Designing a nanobody against a DUF2262 protein

The target is a DUF2262 domain-containing protein from Bacteroidota, possibly a single domain of it. Its binding site spans helices and loops, mixing nonpolar side chains with charged ones.

Target sequence: MKKELANPPSNERDRELWMQHGAGYIIFENIRKYAIDRLPAEIDENLREAHLKTIDNTIYGMMMQMDGIFDPLENENYHLALQTTIVLYEDGEVIEELNTLDGDGMCMGFHGWMENDFGNDEIVNH

Starting nanobody: QVQLQESGGGLVQAGGSLRLSCAASGSDFEDYFMGWYRQAPGKQREFVAISYSTFRKYAGSVKGRFTISRDNAKNTVYLQMNSLEPEDTAVYYCNVIYDLKSYWGQGTQVTVSA

Computed backbone of the complex, before any changes:
């Protein structure tokens, strides 16, 4: 089901947090939901829990990468980085960007998103 | 199960310093994400600092003033808070993330008077 984005908060700090929660929302509604939907419909409860843990460990590892936690892939002269930027568009134009290296932590948000807590400001309209 | 004990809070004048401590139980301390959150009255709990191995991350509002550190021998994380401002007044919570689970201390009050 398609969801409609709520309007961003006007306060800059609130909007920064809202963008980070929005990124979590996108990952949970697309990546996590896709992985869970691939599980067999008739599966033993213990095996389902093990698969869910594997899915969530994979997503958490992605969050750690977005936060810059892992050691860099580098040598004496070169550094290869995988970076993630959350981009807010208004009428097709970029109006704000947030590199996840500079945010409050995707890993920190993960635990709230697991409990359907995406912060004080709505991500999507009803 | 991880149990946490915070200490070091108190009343301090603006410009002063405090050092918070959080001791964690368990044998897997090296695998713990450990850090600090804070909550002022009427506000949502906000991130302050986190550490994992040699990785450190700070909220923008505390960068340059607060330093998080770890003592692996004592299974303890510290938050050195310098140049404290009245806006730093909050209950400070120790947090551990381990094995996809989050554990919280009971909190310690920090009050910064003008």
């Amino acid at each position: 089901m398609k969801k409609e984005l709520a309007n961003p908060p006007s306060n800059e700090r609130d909007r920064e947090l809202w963008m980070q929660h929005g990124a979590g929302y996108i990952i949970f509604e697309n990546i996590r939901k896709y992985a869970i939907d691939r599980l067999p419909a008739e599966i033993d409860e213990n095996l389902r829990e093990a698969h869910l843990k594997t899915i969530d460990n994979t997503i958490y590892g992605m969050m750690m990468q977005m936060d810059g936690i892992f050691d860099p892939l580098e040598n004496e002269n070169y550094h290869l980085a995988l970076q993630t930027t959350i981009v807010l568009y208004e009428d097709g134009e970029v109006i704000e960007e947030l590199n996840t290296l500079d945010g409050d932590g995707m890993c920190m948000g993960f635990h709230g998103w697991m409990e359907n807590d995406f912060g004080n400001d709505e991500i999507v309209n009803h | 199960q991880v149990q946490l004990q915070e200490s070091g809070g108190g009343l301090v004048q603006a410009g002063g310093s405090l050092r918070l401590s959080c001791a964690a139980s368990g044998s897997d301390f090296e695998d713990y994400f450990m850090g600090w959150y804070r909550q002022a009255p009427g506000k949502q709990r906000e991130f302050v600092a986190i550490s994992y191995s040699t990785f450190r991350k700070y909220a923008g509002s505390v960068k340059g003033r607060f330093t998080i550190s770890r003592d692996n021998a004592k299974n303890t994380v510290y938050l050195q808070m310098n140049s404290l401002e009245p806006e730093d007044t909050a209950v400070y919570y120790c947090n551990v993330i381990y094995d996809l689970k989050s554990y919280w201390g009971q909190g310690t009050q920090v009050t910064v008077s003008a």

All structures and binding effects here are computed, and none has been measured. Residues are numbered sequentially along each chain, without an antibody numbering scheme. Each mutant is made from, and compared with, the best design so far, called the parent sequence. Edits are always in the binder, and carry forward only where stated.

1. The binder's K57, in CDR2, hydrogen-bonds to the backbone of target L101 and G103 and rests against D104. Would K to H at position 57 make a stronger or weaker binder? Much weaker, by prediction. No reliable bound arrangement emerges. Histidine is shorter and mostly neutral, so it probably cannot replace lysine's charged tip beside this acidic loop.

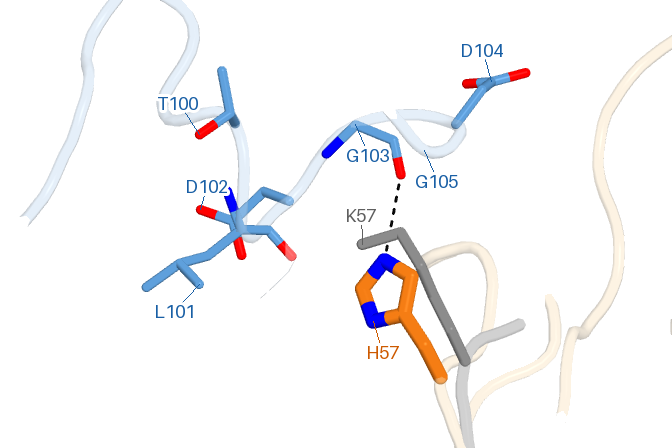
K to H at position 57 near target L101, G103 and D104, with the old side chain gray, the new one orange and target residues blue. The close-ups each come from a single predicted structure, whose polar contacts are dashed; the text counts only contacts that most of the models share.

2. Also in CDR2, I50 lies against target M108. In the model, does I to L at position 50 tighten or loosen the complex? Neither, and the parent sequence stays. Leucine meets the same methionine, suggesting that either branching pattern suits this nonpolar contact.

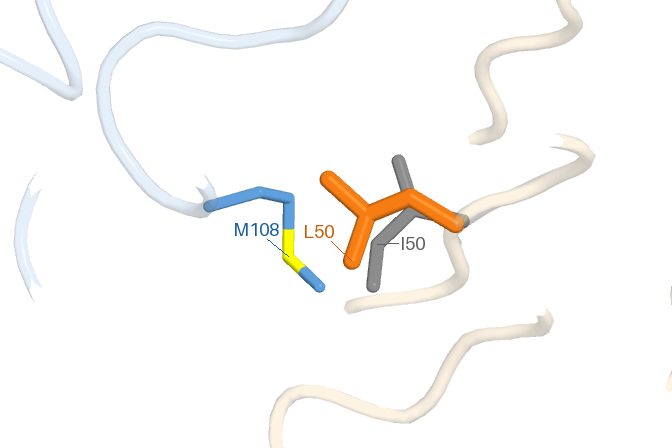
I to L at position 50, beside target M108.

3. In CDR3, I97 packs against target M108 and H111, while S102 only grazes H111. Following I to Q at position 97 and S to L at position 102, how does predicted binding compare? It is better, and this mutant becomes the parent sequence. Q97 keeps the packing and adds hydrogen bonds to target Y60 and H111, while L102 covers M108 and H111. Both plausibly help, but their contributions cannot be separated.

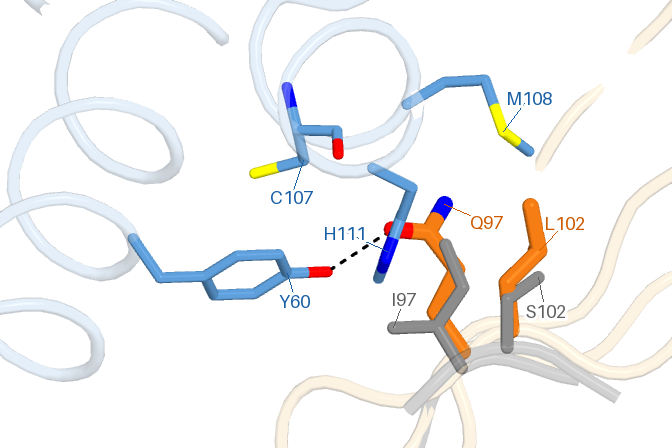
I to Q at position 97 and S to L at position 102, with target Y60, M108 and H111.

4. The binder's D99, in CDR3, forms a salt bridge with target K53. Is the mutant with D to S at position 99 predicted to be the better binder? No, it is worse. Serine hydrogen-bonds to target N57 instead. Binder F33 gains contact with M108, but binder L100 leaves Y60 and framework Q44 loses a hydrogen bond to target N120. These wider changes may matter more than the missing charge.

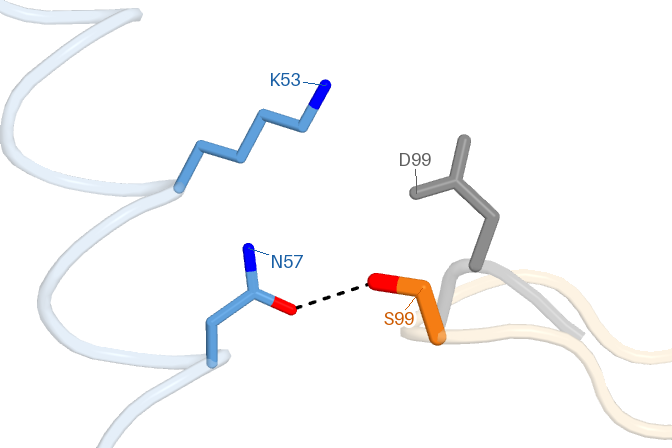
D to S at position 99, with target K53 and N57.

5. Next along CDR3, L100 nestles among target K53, D56, N57, Y60 and F110. Would you expect L to G at position 100 to strengthen or weaken binding? The prediction is far weaker binding, and the model cannot place the binder with confidence. Glycine probably leaves this pocket empty and makes the loop more flexible.

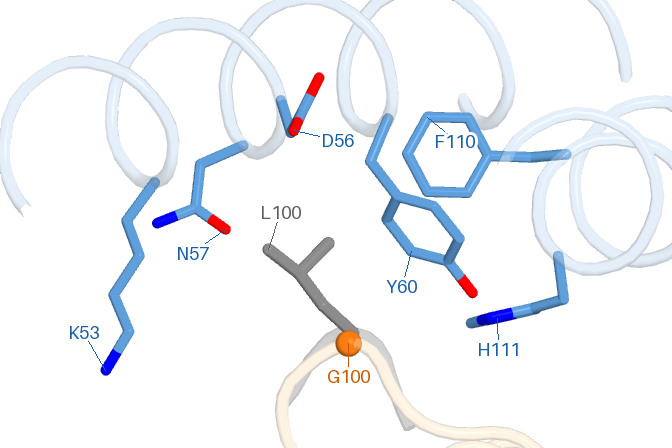
L to G at position 100, among target K53, D56, N57, Y60 and F110.

6. With leucine still in that pocket in the parent sequence, does L to A at position 100 tighten or loosen the modelled complex? It loosens it. Alanine merely brushes target H111. Its methyl group seems too short to reach the surfaces leucine covers, though the penalty is smaller than with glycine.

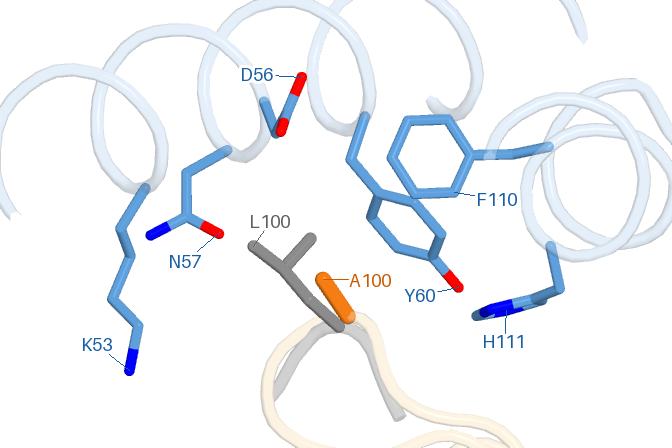
L to A at position 100, with target Y60, F110 and H111.

7. The binder's D99 still pairs with target K53. After D to H at position 99, how does the mutant compare with the parent sequence? Predicted binding is comparable, so the edit is not kept. Histidine finds no lasting partner, but in the framework Q44 meets target L17, E46 forms a salt bridge with R13, and the F47 backbone hydrogen-bonds to D104. These gains may offset the loss, and the K53 pairing appears dispensable.

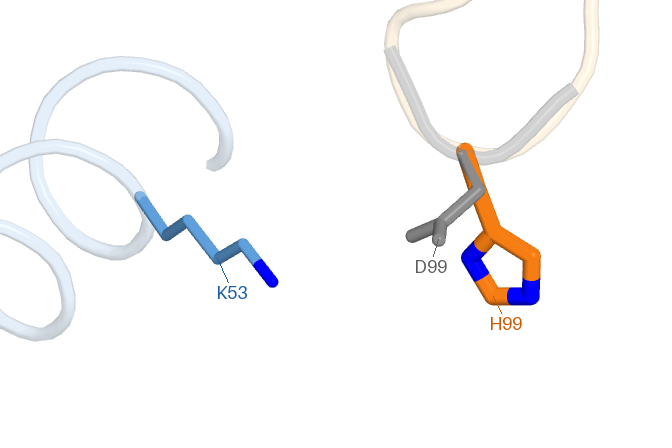
D to H at position 99, near target K53.

8. The binder's K57 donates hydrogen bonds to the backbone of target L101 and G103. Is K to E at position 57 predicted to give the better binder? No, a far worse one, with no dependable placement on the target. Glutamate cannot donate those bonds and would bring negative charge near target D104. Together with the histidine result, this suggests a need for a long, positive donor.

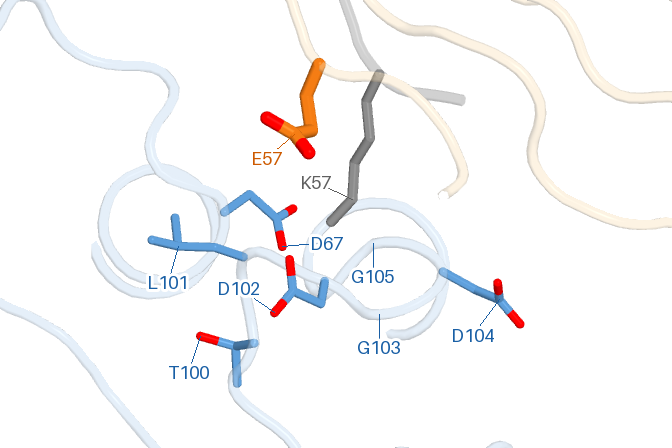
K to E at position 57, with target D67, L101, G103 and D104.

9. In CDR3, N95 lightly touches target M108, and L100 occupies its pocket by Y60 and F110. With N to D at position 95 and L to F at position 100, would you predict a stronger or weaker binder? Much weaker. D95 still just reaches M108, and F100 keeps the pocket contacts except K53. Binder Q97, however, loses its hold on M108 and H111. The new charge, the larger ring or both may displace it.

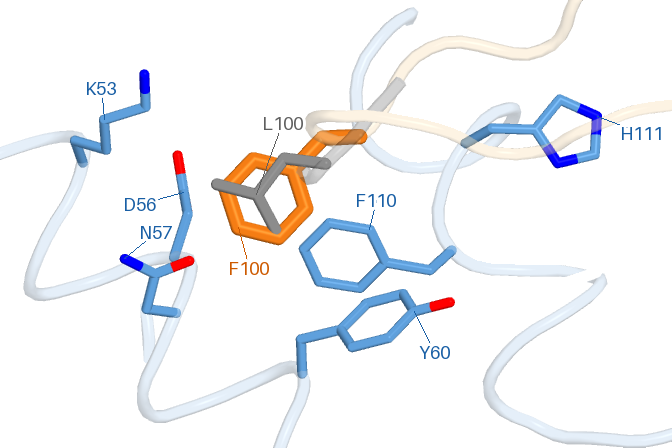
L to F at position 100, among target K53, D56, N57, Y60 and F110.

10. The binder's Q97 hydrogen-bonds to target Y60 and H111 and packs against M108 and H111, while its K101 skims H111. Do Q to F at position 97 and K to L at position 101 tighten or loosen the computed complex? Neither, and the parent sequence stands. F97 lies against target Y60, F110 and H111, and binder L101 has no stable contact. Binder K57 gains G105 as L100 loses Y60. Aromatic packing may make up for the missing hydrogen bonds.

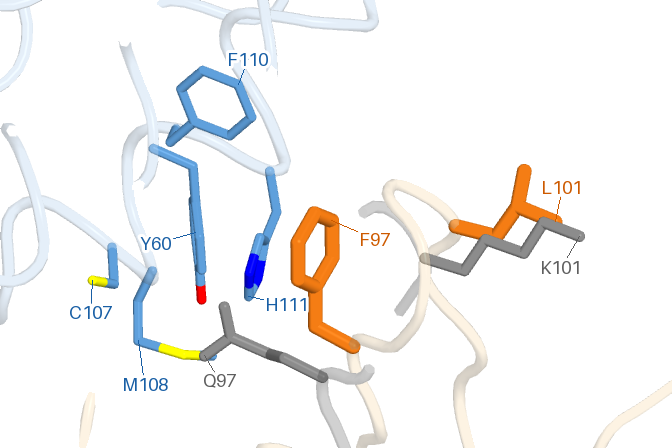
Q to F at position 97 and K to L at position 101, with target Y60, F110 and H111.

11. Start again from Q97, bonded to target Y60 and H111, and K101, at the edge of H111. Following Q to L at position 97 and K to T at position 101, how does predicted binding compare? It is worse. L97 touches Y60 and H111 without hydrogen bonds, and T101 has no consistent partner. Binder L100 loses target N57 and F110, and Q44 loses its bond to N120. Leucine may offer too little in exchange for glutamine, though threonine could share responsibility.

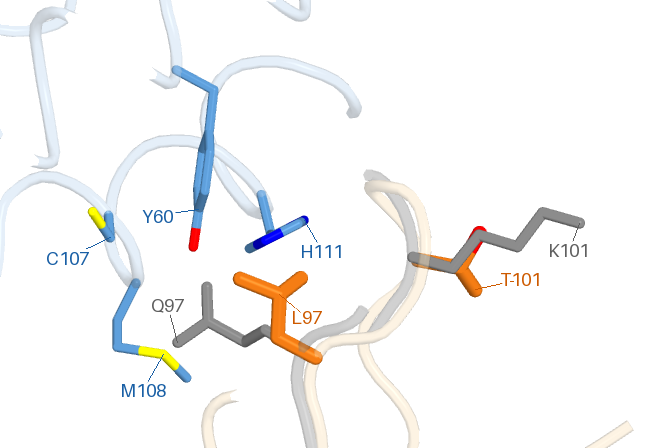
Q to L at position 97 and K to T at position 101, with target Y60, M108 and H111.

12. The binder's N95 makes only glancing contact with target M108. Is the mutant with N to V at position 95 predicted to bind better? No, it binds worse. Valine does pack against M108, but binder Q97 loses that contact and its hydrogen bonds to Y60 and H111, now simply leaning on Y60. The local gain seems to come at a neighbor's expense.

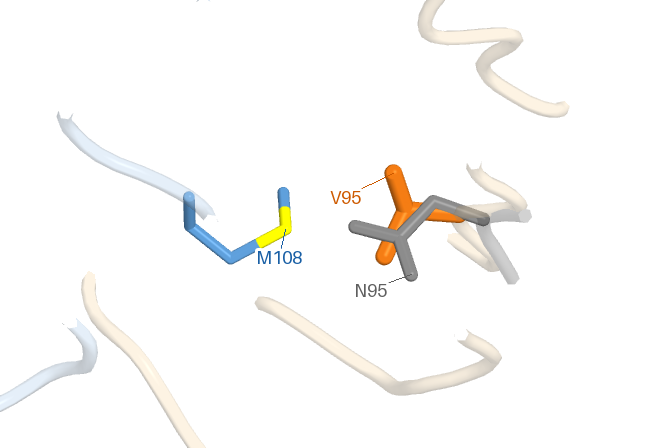
N to V at position 95, beside target M108.

13. In CDR2, F55 rests on target G68 and I69. Would F to V at position 55 make a stronger or weaker binder? Far stronger in the prediction, and this mutant is the new parent sequence. Valine retains only I69, but binder T54 now hydrogen-bonds to target D71, the R45 backbone bonds to R13, and Q44 meets L17. Binder F33 loses M64, and K57 loses its bond to G103. A smaller side chain probably lets the nanobody settle more favorably against the loop.

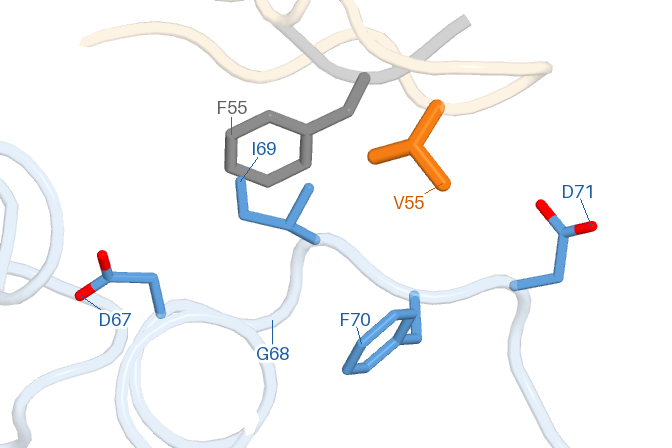
F to V at position 55, along the target loop from D67 to D71.

14. The binder's Q97 now packs against target C107 and H111, still hydrogen-bonding to Y60 and H111. In the model, does Q to G at position 97 tighten or loosen the complex? It loosens it. Glycine makes no lasting contact. Binder F33 trades I69 for M108, Y52 reaches F70, and S53 bonds to D71, but these adjustments apparently cannot replace glutamine's interactions.

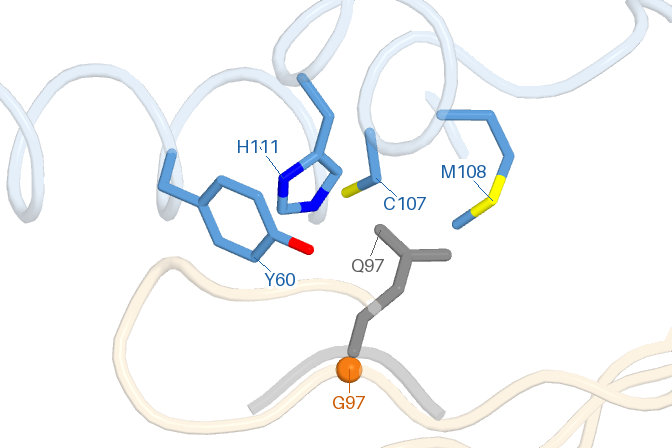
Q to G at position 97, with target Y60, C107 and H111.

15. The binder's V55 sits against target I69. Following V to W at position 55, how does the mutant compare with the parent sequence? It is predicted to bind worse. Tryptophan touches target D67, I69 and G105 and hydrogen-bonds to the D67 backbone, but the whole binder shifts. It gains packing on M64 and M108, while framework Y37 loses its bond to D104, and Q44 loses D14 and L17. As with phenylalanine, bulk here seems to compromise the fit elsewhere.

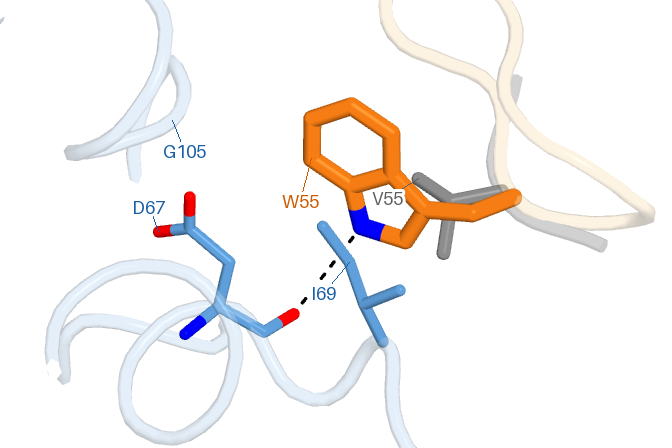
V to W at position 55, with target D67, I69 and G105 and the old binder overlaid on the new pose.

16. In CDR2, Y52 covers target M64 and I69. Is Y to F at position 52 predicted to give the better binder? No, a comparable one, so tyrosine stays. Phenylalanine covers the same residues, which suggests that the ring does the work and the hydroxyl adds little.

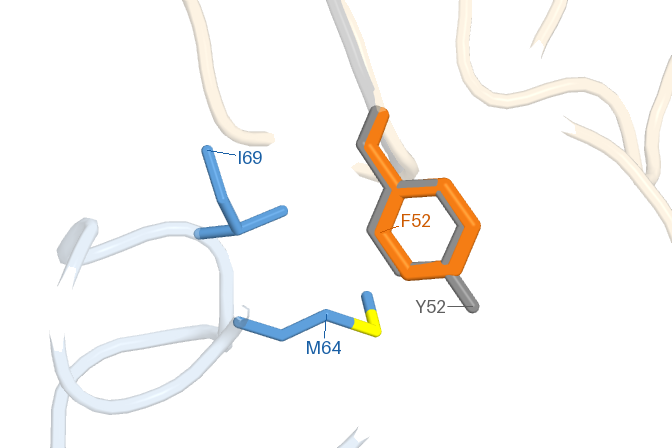
Y to F at position 52, against target M64 and I69.

17. Return to the binder's Q97, which bonds to target Y60 and H111 and touches C107. Would you expect Q to V at position 97 to strengthen or weaken binding? Predicted binding is much weaker. Valine touches Y60 and H111 but cannot hydrogen-bond to them. Binder Y52 gains F70, while L100 loses F110 and R45 loses its bond to R13. A short, branched side chain may fit poorly, though the contacts do not explain why it costs more than glycine.

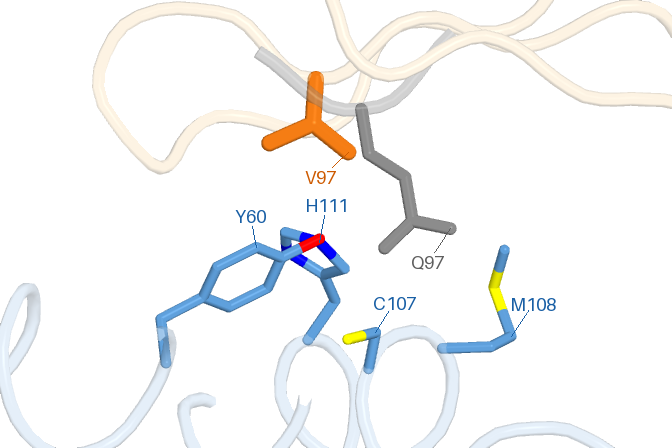
Q to V at position 97, with target Y60, C107 and H111.

18. The binder's K101, in CDR3, just reaches target H111. Does K to Q at position 101 tighten or loosen the modelled complex? Neither, and lysine is retained. Glutamine makes the same faint contact, so this position probably lies at the margin of the interface, where its charge matters little.

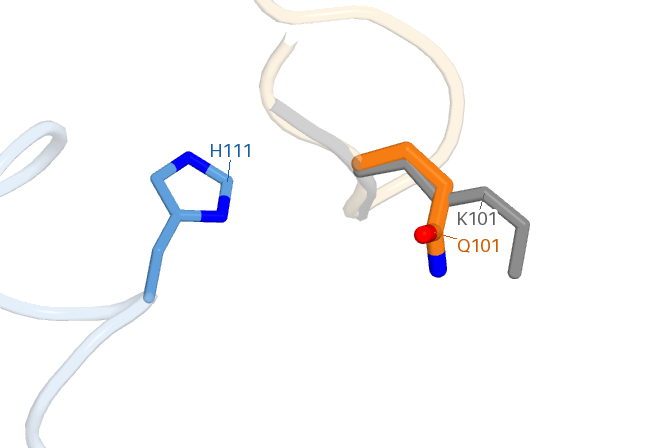
K to Q at position 101, near target H111.

19. In CDR1, F33 packs against target Y60, I69 and C107. After F to L at position 33, how does predicted binding compare with the parent sequence? It is better, and the edit is kept. Leucine gives up Y60 but holds I69 and C107, and binder Y52 gains target F70. The smaller nonpolar side chain may leave room for CDR2 to fit more closely.

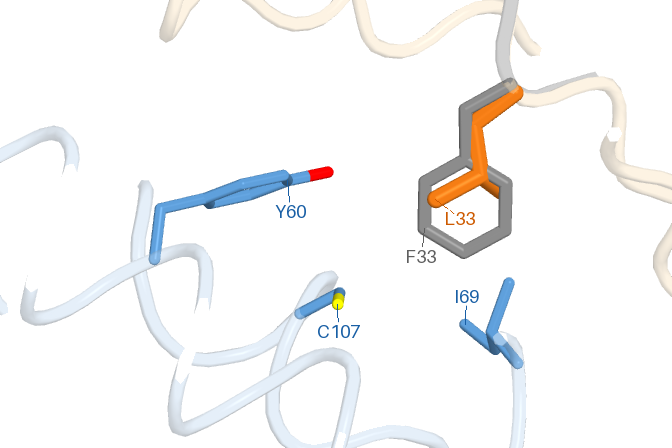
F to L at position 33, with target Y60, I69 and C107.

The best design overall carries F to L at position 33, F to V at position 55, I to Q at position 97 and S to L at position 102. It is predicted to bind far better than the starting nanobody, and its interface is modelled with confidence.

Final sequence: QVQLQESGGGLVQAGGSLRLSCAASGSDFEDYLMGWYRQAPGKQREFVAISYSTVRKYAGSVKGRFTISRDNAKNTVYLQMNSLEPEDTAVYYCNVQYDLKLYWGQGTQVTVSA

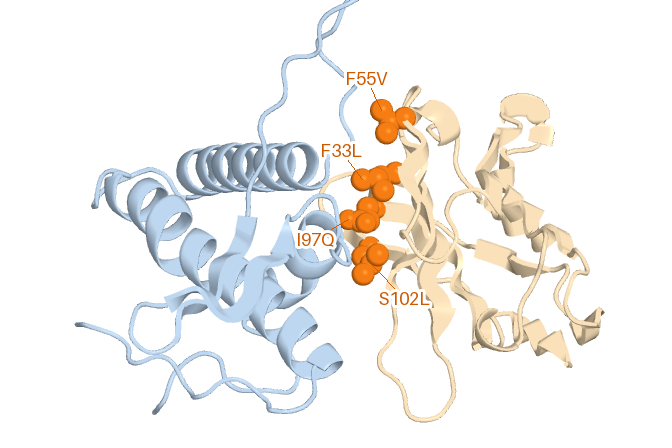
The final complex, with the target pale blue, the binder pale orange and side chains that differ from the start as orange spheres.

For this target, the predictions favor a binder anchored by K57 and L100. Position 57 suits a long, positive hydrogen-bond donor, which in the final design reaches the backbone of target D67 and L101. Position 100 suits leucine, filling the pocket by target Y60 and F110. Position 97 favors glutamine, bonded to target Y60 and H111, although phenylalanine is tolerated alongside leucine at 101. Binder L102, introduced with Q97, adds nonpolar cover over M108 and H111.

Around target I69, the predictions favor modest nonpolar side chains, leucine at binder position 33 and valine at 55, with an aromatic ring at 52. Binder T54 bonds to target D71, and framework Y37, Q44, R45 and F47 extend the interface to target D104, N120 and the helix bearing R13. Positions 50 and 101 accept the similar-sized replacements tried.

The predictions argue against histidine or glutamate at 57, tiny residues at 100, large rings at 55, glycine or valine at 97, serine at 99 and valine at 95. They also caution against adding a local contact that disturbs the hydrogen bonds of Q97 or the framework.